# Side-chain swaps in a minibinder for an OmpA family protein

The target is an OmpA family protein from Rhodobacterales.

Target sequence: MRNLLLSSALVAASALAANAQSATPYSADDVANFLVDSADLGLNRGICIGTAEECAPPKPKGMDMMINFELDSAELTEEAKASLAVVAQAFEDERLKKARFMIEGHTDARGTENYNGNLSEDRAASVKAYLIGLGVTEERLSAMGFGESTPRTEDPMDPENRRVELRIDLQ

Starting minibinder: MTEEEKKEEEKKKKIQRIGKLIMQLHYYQDEHPNPKDEELEKKYGFSDDDDEELEKLSDEEVDERIEELEAALEEAKSQ

The predicted pose of the binder on its target:
């Protein structure tokens, strides 16, 4: 009968997952630096006289996650999953370990406002769920859909308005 | 859940489907521009629908609107 060759039974297979980072539009350092920079802009604060809202620090800029969806879909593509793996890695940066993040879905103006609101919310939720599956603590993430209400360009029909943004949550 | 709440939830889902059909029509026309696109929009009126007006429709009128928009999408695809 065949001898038990310890080689195959005892060798642990190491999974190599490096390819996700090589196919992405940004690195983990790019994401982390963006988010830190968006949060750190208040170093020179003068005296502010006004309401609490008028004196609040400006809302941090959102990062376009450069994630694409198929038409009428909240299903993540393989390219989107690779980008999200990089984002999850960036969240391990020591400067961000205690930060919370908002995931914002946006659409162009094709369709109705309620349809686009729901679609963008589903897209943001898909991103959040995937990051949680990669080990990001659920309490660090919020997901919200804005539909077509906050276009990035002057043309509400512009495809660039179809995006998911990542924003550090200072609250 | 009351019967009234169930009816309202189903109507909201149908209005969402109307919004989806309008989105599909607009995307199809952008991807396949056609000289008759303006006539198609005038015939079916799918650039004029908004959520406030759609929510005022009866259940039967919502069903009819869905059928009209499905026909518009098929007509756009057939030229």
């Amino acid at each position: 009968m065949r001898n038990l060759l310890l080689s195959s039974a005892l060798v642990a297979a190491s999974a190599l997952a490096a390819n996700a980072q090589s196919a992405t539009p940004y690195s983990a350092d790019d994401v982390a630096n963006f988010l830190v920079d968006s949060a750190d802009l208040g170093l020179n604060r003068g005296i502010c006289i006004g309401t609490a809202e008028e004196c609040a620090p400006p809302k941090p800029k959102g990062m376009d996650m450069m994630i694409n969806f198929e038409l009428d879909s909240a299903e993540l593509t393989e390219e989107a999953k690779a980008s999200l793996a990089v984002v999850a890695q960036a969240f391990e940066d020591e400067r961000l370990k205690k930060a919370r993040f908002m995931i914002e879905g946006h659409t162009d103006a094709r369709g109705t406002e309620n349809y686009n609101g729901n679609l963008s919310e589903d897209r943001a939720a898909s991103v959040k769920a995937y990051l949680i599956g990669l080990g990001v603590t659920e309490e660090r993430l919020s997901a919200m859909g804005f539909g077509e209400s906050t276009p990035r360009t002057e043309d509400p029909m512009d495809p660039e308005n179809r995006r998911v943004e990542l924003r550090i949550d200072l609250q | 859940m009351t019967e009234e709440e169930k009816k309202e939830e189903e109507k909201k889902k149908k209005i969402q489907r109307i919004g989806k059909l309008i989105m599909q029509l607009h995307y199809y026309q952008d991807e396949h521009p056609n000289p008759k696109d303006e006539e198609l929009e005038k015939k079916y009126g799918f650039s004029d629908d908004d959520d406030e007006e759609l929510e005022k429709l009866s259940d039967e009128e919502v069903d009819e609107r869905i059928e009209e928009l499905e026909a518009a999408l098929e007509e756009a695809k057939s030229q």

All structures and outcomes here are computed predictions, not measurements.

## Round 1: M23→V

Binder M23, on helix 1, rests against target L71, D72, R110 and Y115. The predicted affinity for M23→V is about level with that of the parent sequence, which stays in place.

Valine reaches only target Y115. Binder Q16 loses its hydrogen bonds and K20 its salt bridge, but Q24 gains a hydrogen bond to target D72, which may compensate.

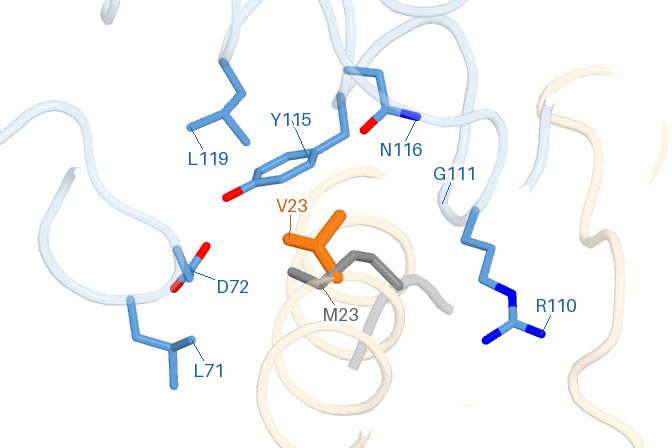
M23→V near target L71, D72, R110 and Y115, with the old side chain gray, the new one orange and target residues blue. In every panel, a dashed line is a polar contact in that particular model; a bond that most other predictions lack is treated as absent in the text.

## Round 2: M23→K/Y27→A/D51→M

Besides M23, this round changes binder Y27, which lies against target L71, R110 and R162 and hydrogen-bonds to D108 and R162. It also changes binder D51, on helix 3, which hydrogen-bonds to target T112 and the E113 and N114 backbone. The computed verdict is strongly detrimental.

No reliable placement emerges. Losing the ring and hydrogen bonds while adding positive charge near target R110 may be too much at once.

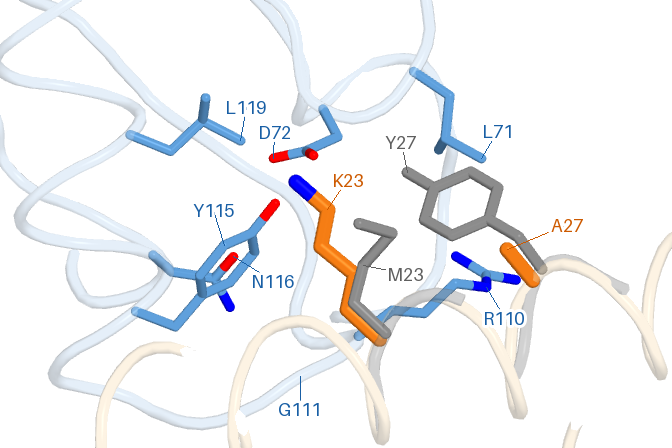
M23→K/Y27→A laid onto the parent's pose, near target L71, D72, R110 and Y115.

## Round 3: Q16→S/M23→Q/Y27→E

Binder Q16 hydrogen-bonds to target N118 and the N114 backbone, while M23 and Y27 both touch target L71 and R110. The model reports impaired binding.

Binder S16 only grazes target Y115, and Q23 meets Y115 and L119. Binder E27 forms a salt bridge with target R123 but sits near the like-charged D72, whose bridge to binder K20 disappears. The lost polar contacts probably outweigh the gains.

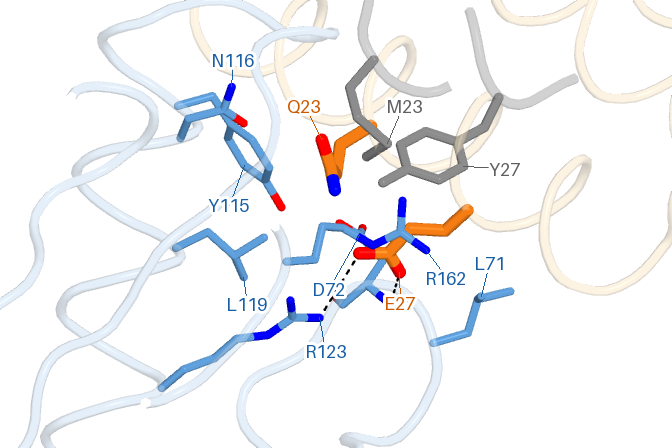
M23→Q/Y27→E near target L71, D72, Y115 and R123.

## Round 4: D30→G/D51→V/E55→M

Binder D30 forms a salt bridge with target R110, and D51 and E55 hydrogen-bond to target N114. These swaps are predicted to weaken binding greatly.

The complex cannot be modelled with confidence. None of the new side chains can replace those polar bonds, a likely cause.

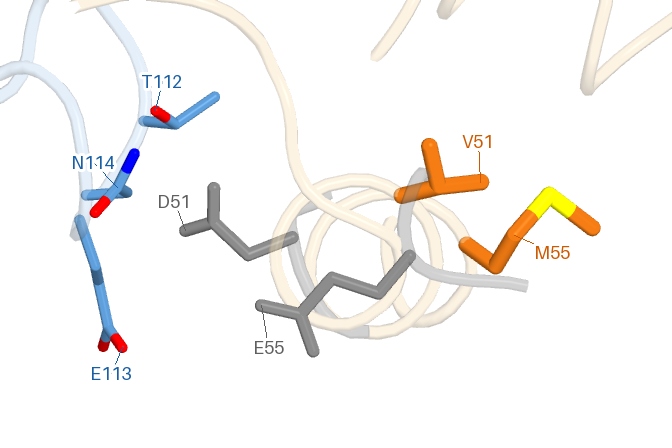
D51→V/E55→M near target T112, E113 and N114.

## Round 5: K20→R/Y27→L/Y28→K

Binder K20 touches target Y115 and forms a salt bridge with D72. Binder Y27 bonds to target D108 and R162, while Y28 has no steady partner. With these swaps, affinity is expected to fall.

Binder R20 preserves the lysine's contacts, and K28 remains free. Binder L27 still touches target L71 and R110 but lacks the hydrogen-bonding hydroxyl, which may explain the decline. Binder Q16 also loses its bond to the target backbone.

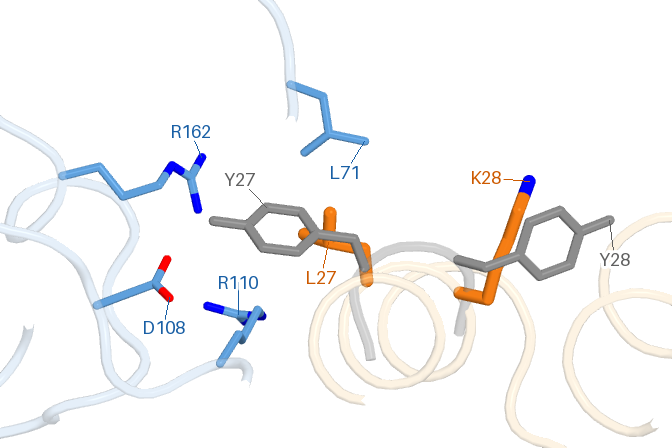
Y27→L/Y28→K near target L71, D108, R110 and R162.

## Round 6: K20→I/D51→H/E55→S

Binder K20 pairs with target D72, and D51 and E55 hold target N114. Predicted affinity drops sharply.

The binder's position becomes uncertain. Isoleucine cannot form a salt bridge, and histidine and serine may be the wrong shapes to preserve helix 3's hydrogen bonds.

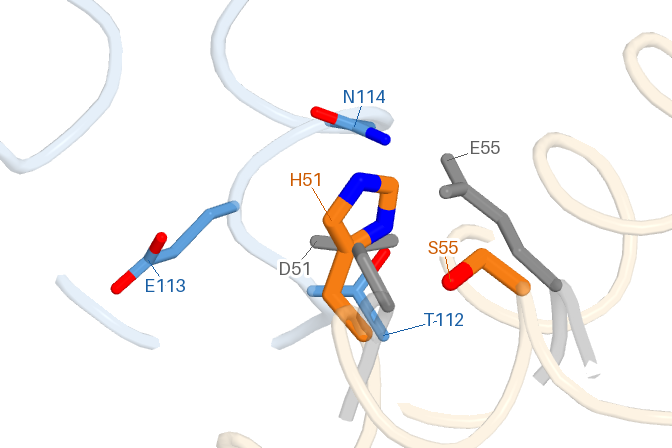
D51→H/E55→S laid onto the parent's pose, near target T112, E113 and N114.

## Round 7: Y27→L/Q29→M/A71→K

Of these binder residues, only Y27 steadily touches the target, around L71, R110 and R162. The computed verdict is detrimental.

Binder L27 retains only target L71, and M29 and K71 find no partners. Binder K20 loses its salt bridge, although Q24 gains a hydrogen bond to target D72. As in round 5, leucine's inability to bond with target R162 is a plausible cost.

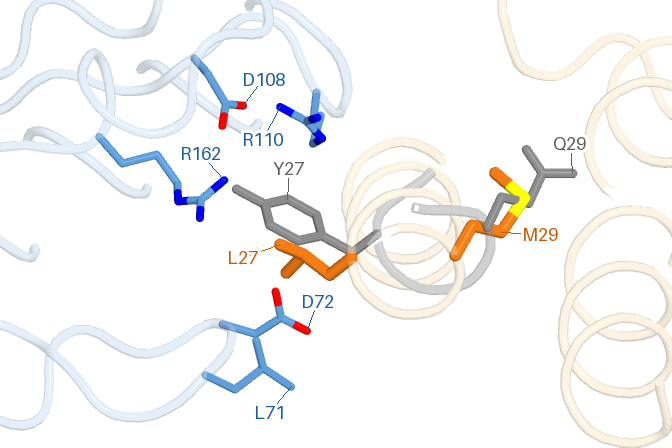
Y27→L/Q29→M near target L71, D72, R110 and R162.

## Round 8: G19→I/K20→S/M23→D

Binder G19 lightly brushes target G111, T112 and Y115, while K20 and M23 touch D72 and Y115. The model reports severely impaired binding.

It finds no dependable arrangement. Isoleucine may crowd the space glycine leaves, and the other swaps trade a positive charge for a negative one near the acidic target D72.

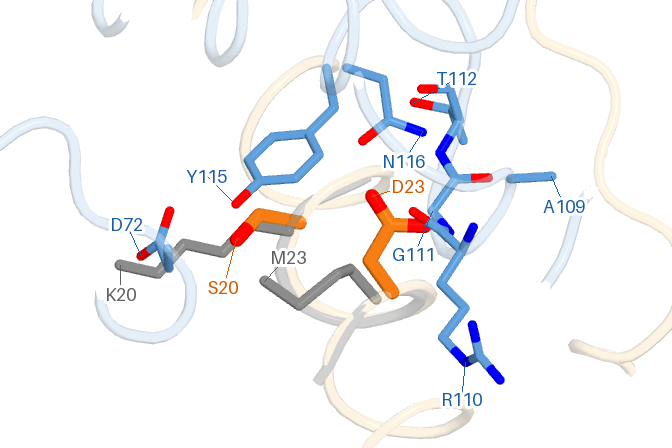
K20→S/M23→D laid onto the parent's pose, near target D72, R110 and Y115.

## Round 9: Q16→M/K20→L/H26→I

Binder Q16 bonds to target N114 and N118, K20 pairs with D72, and H26 leans on R110. These swaps are predicted to weaken binding substantially.

No trustworthy complex results. The lost salt bridge is one suspect, though its effect is not isolated.

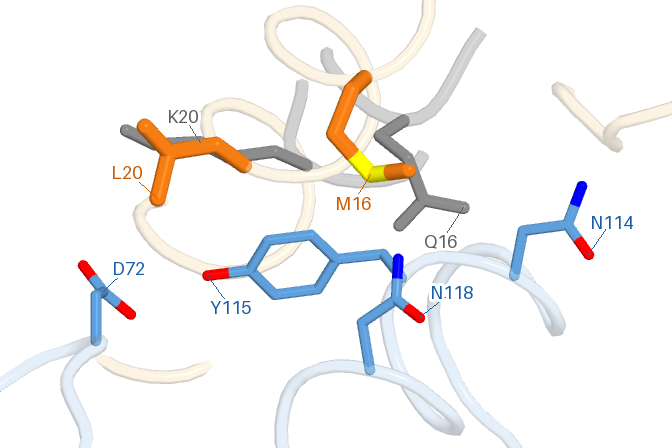
Q16→M/K20→L near target D72, N114, Y115 and N118.

## Round 10: I22→E/H26→K/D30→L

Binder I22 touches target G111, and H26 and D30 engage R110. Affinity is expected to fall steeply.

The binding mode is unresolved. Removing an acid and adding a lysine beside target R110 probably turns attraction into repulsion.

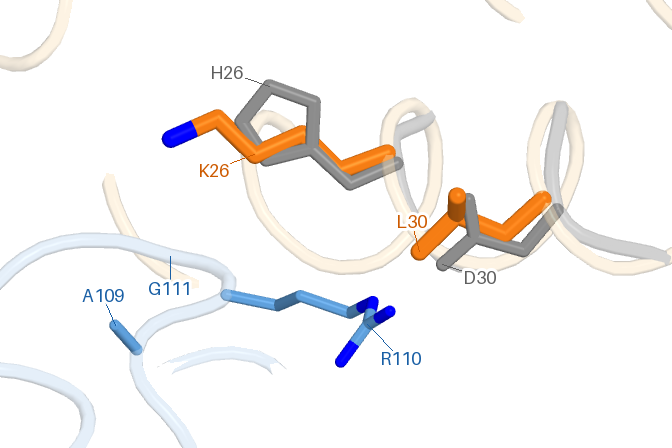
H26→K/D30→L laid onto the parent's pose, near target A109, R110 and G111.

## Round 11: I22→K/Q24→V/A71→K

Binder I22 rests on target G111, while Q24 and A71 have no steady partners. Predicted affinity rises, and this variant becomes the parent sequence.

Binder K22 keeps the contact with target G111, V24 grazes target L71, and K71 stays free. The binder's M23 backbone gains a hydrogen bond to the target's R110 backbone, while D51 loses its bond to target T112. Helix 1 may sit more snugly, but no single swap can be credited.

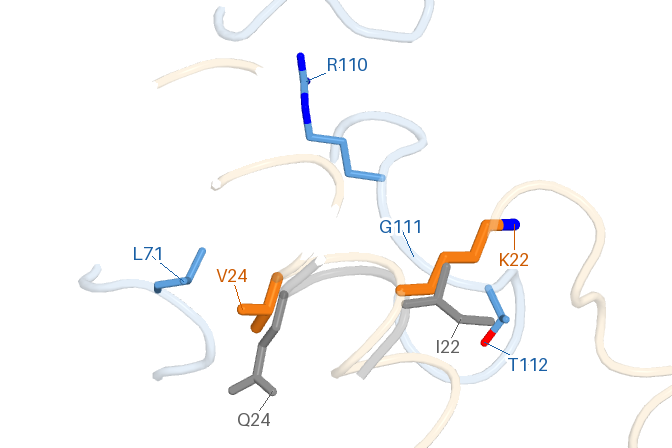
I22→K/Q24→V near target L71, R110, G111 and T112.

## Round 12: K22→R/H26→L/Y27→W

Binder K22 touches target G111, H26 touches R110, and Y27 spans L71, R110 and R162. The computed verdict is heavily detrimental.

The variant has no convincing placement. Arginine and tryptophan may be too bulky for this stretch of target loop.

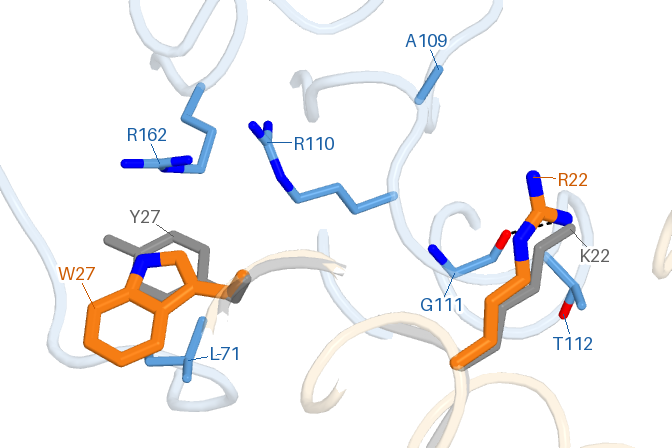
K22→R/Y27→W near target L71, R110, G111 and R162.

## Round 13: Y27→D

The ring of binder Y27 lies against target L71, R110 and R162. The model reports greatly impaired binding.

No reliable complex is available to explain it. In this parent sequence, aspartate's charge apparently cannot make up for the lost ring.

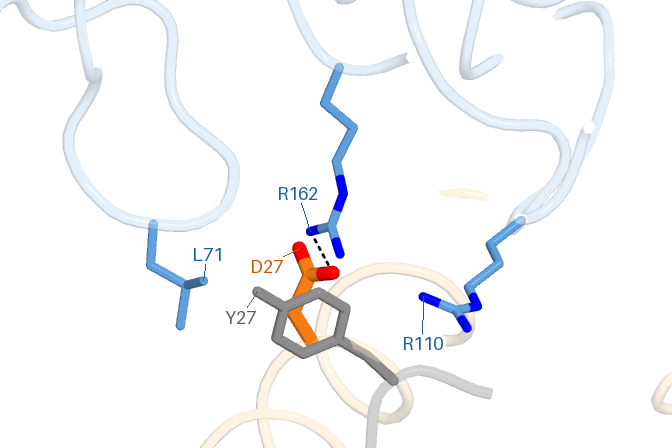
Y27→D near target L71, R110 and R162.

## Round 14: H26→E

Binder H26 leans on target R110. This swap is predicted to strengthen binding and joins the parent sequence.

Binder E26 keeps that contact and hydrogen-bonds to the target's G111 backbone. Binder K22 now bonds to that backbone too, while M23 loses its backbone bond to target R110. The gain probably reflects the new bonds and a negative charge suited to the nearby arginine.

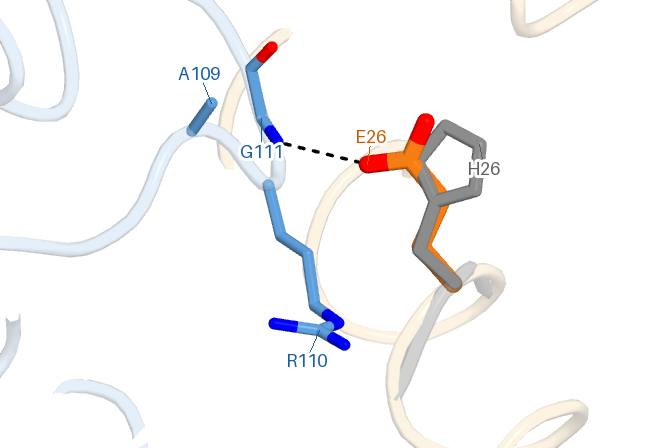
H26→E near target A109, R110 and G111.

## Round 15: Q16→L/Y27→D/S47→T

In the current parent, binder Q16 touches target Y115 and bonds to N118, and Y27 bonds to target D108 and R162 while touching L71 and R110. Binder S47, in a loop, has no steady partner. Affinity is expected to increase, and all three swaps are carried forward.

Binder L16 nestles against target N114 and Y115, D27 touches target L71 and forms a salt bridge with R162, and T47 stays free. Y27→D fared badly in round 13, so its effect evidently depends on context. Binder E26 or L16 may steady the helix enough for the short aspartate to reach its partner.

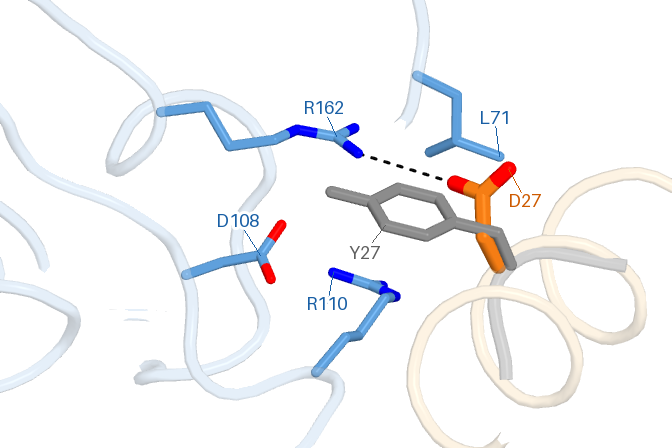
Y27→D near target L71, D108, R110 and R162.

## Round 16: G19→K/V24→R/E26→L

Binder G19 skims target G111, T112 and Y115, V24 grazes L71, and E26 engages R110 and G111. Predicted affinity falls far below that of the parent sequence, which is retained.

The fit cannot be established. Leucine forfeits glutamate's hydrogen bond, and the long, positive side chains may crowd the interface or repel the target's arginines.

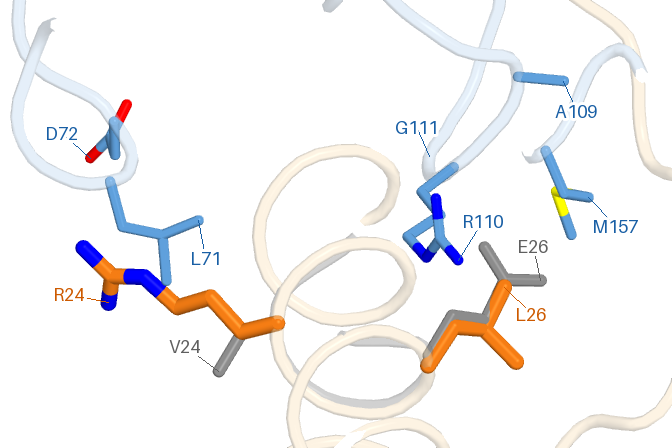
V24→R/E26→L laid onto the parent's pose, near target L71, D72, R110 and G111.

## The final design

The best design comes from round 15 and carries Q16→L/I22→K/Q24→V/H26→E/Y27→D/S47→T/A71→K. Its interface is modelled confidently, and its predicted binding is far better than that of the starting minibinder.

Final sequence: MTEEEKKEEEKKKKILRIGKLKMVLEDYQDEHPNPKDEELEKKYGFTDDDDEELEKLSDEEVDERIEELEKALEEAKSQ

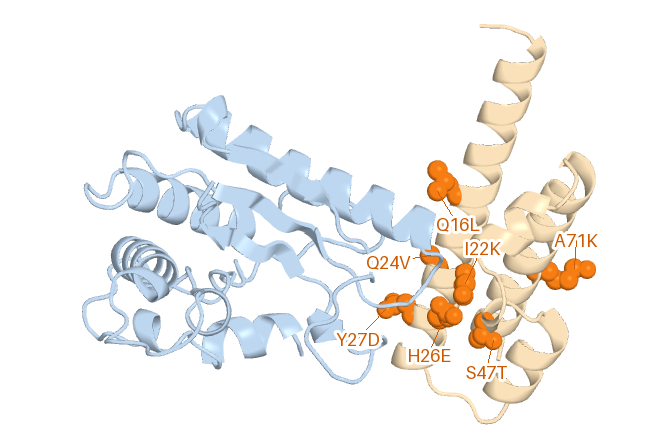
The final complex, with the target pale blue, the binder pale orange and side chains changed from the start as orange spheres.

## What this target wants

The predictions favor a binder helix that presents acids to the target's arginines: E26 by R110 and the G111 backbone, D30 paired with R110, and D27 paired with R162. Only E26 shows a benefit as a lone swap. Tyrosine also serves at binder position 27, where aspartate is favored only in the later background.

They also favor a positive residue at binder position 20 for target D72, and nonpolar side chains at 16 and 23 against target Y115, with valine about as good as methionine at 23 in the starting design. Binder K22 bonds to the target's G111 backbone, and D51 ties helix 3 to the E113 and N114 backbone.

The predictions discourage enlarging binder G19, removing the charge at 20, 30 or 51, putting leucine at 27, and placing nonpolar or positive residues at 26. These warnings come from combined swaps, so each is tentative.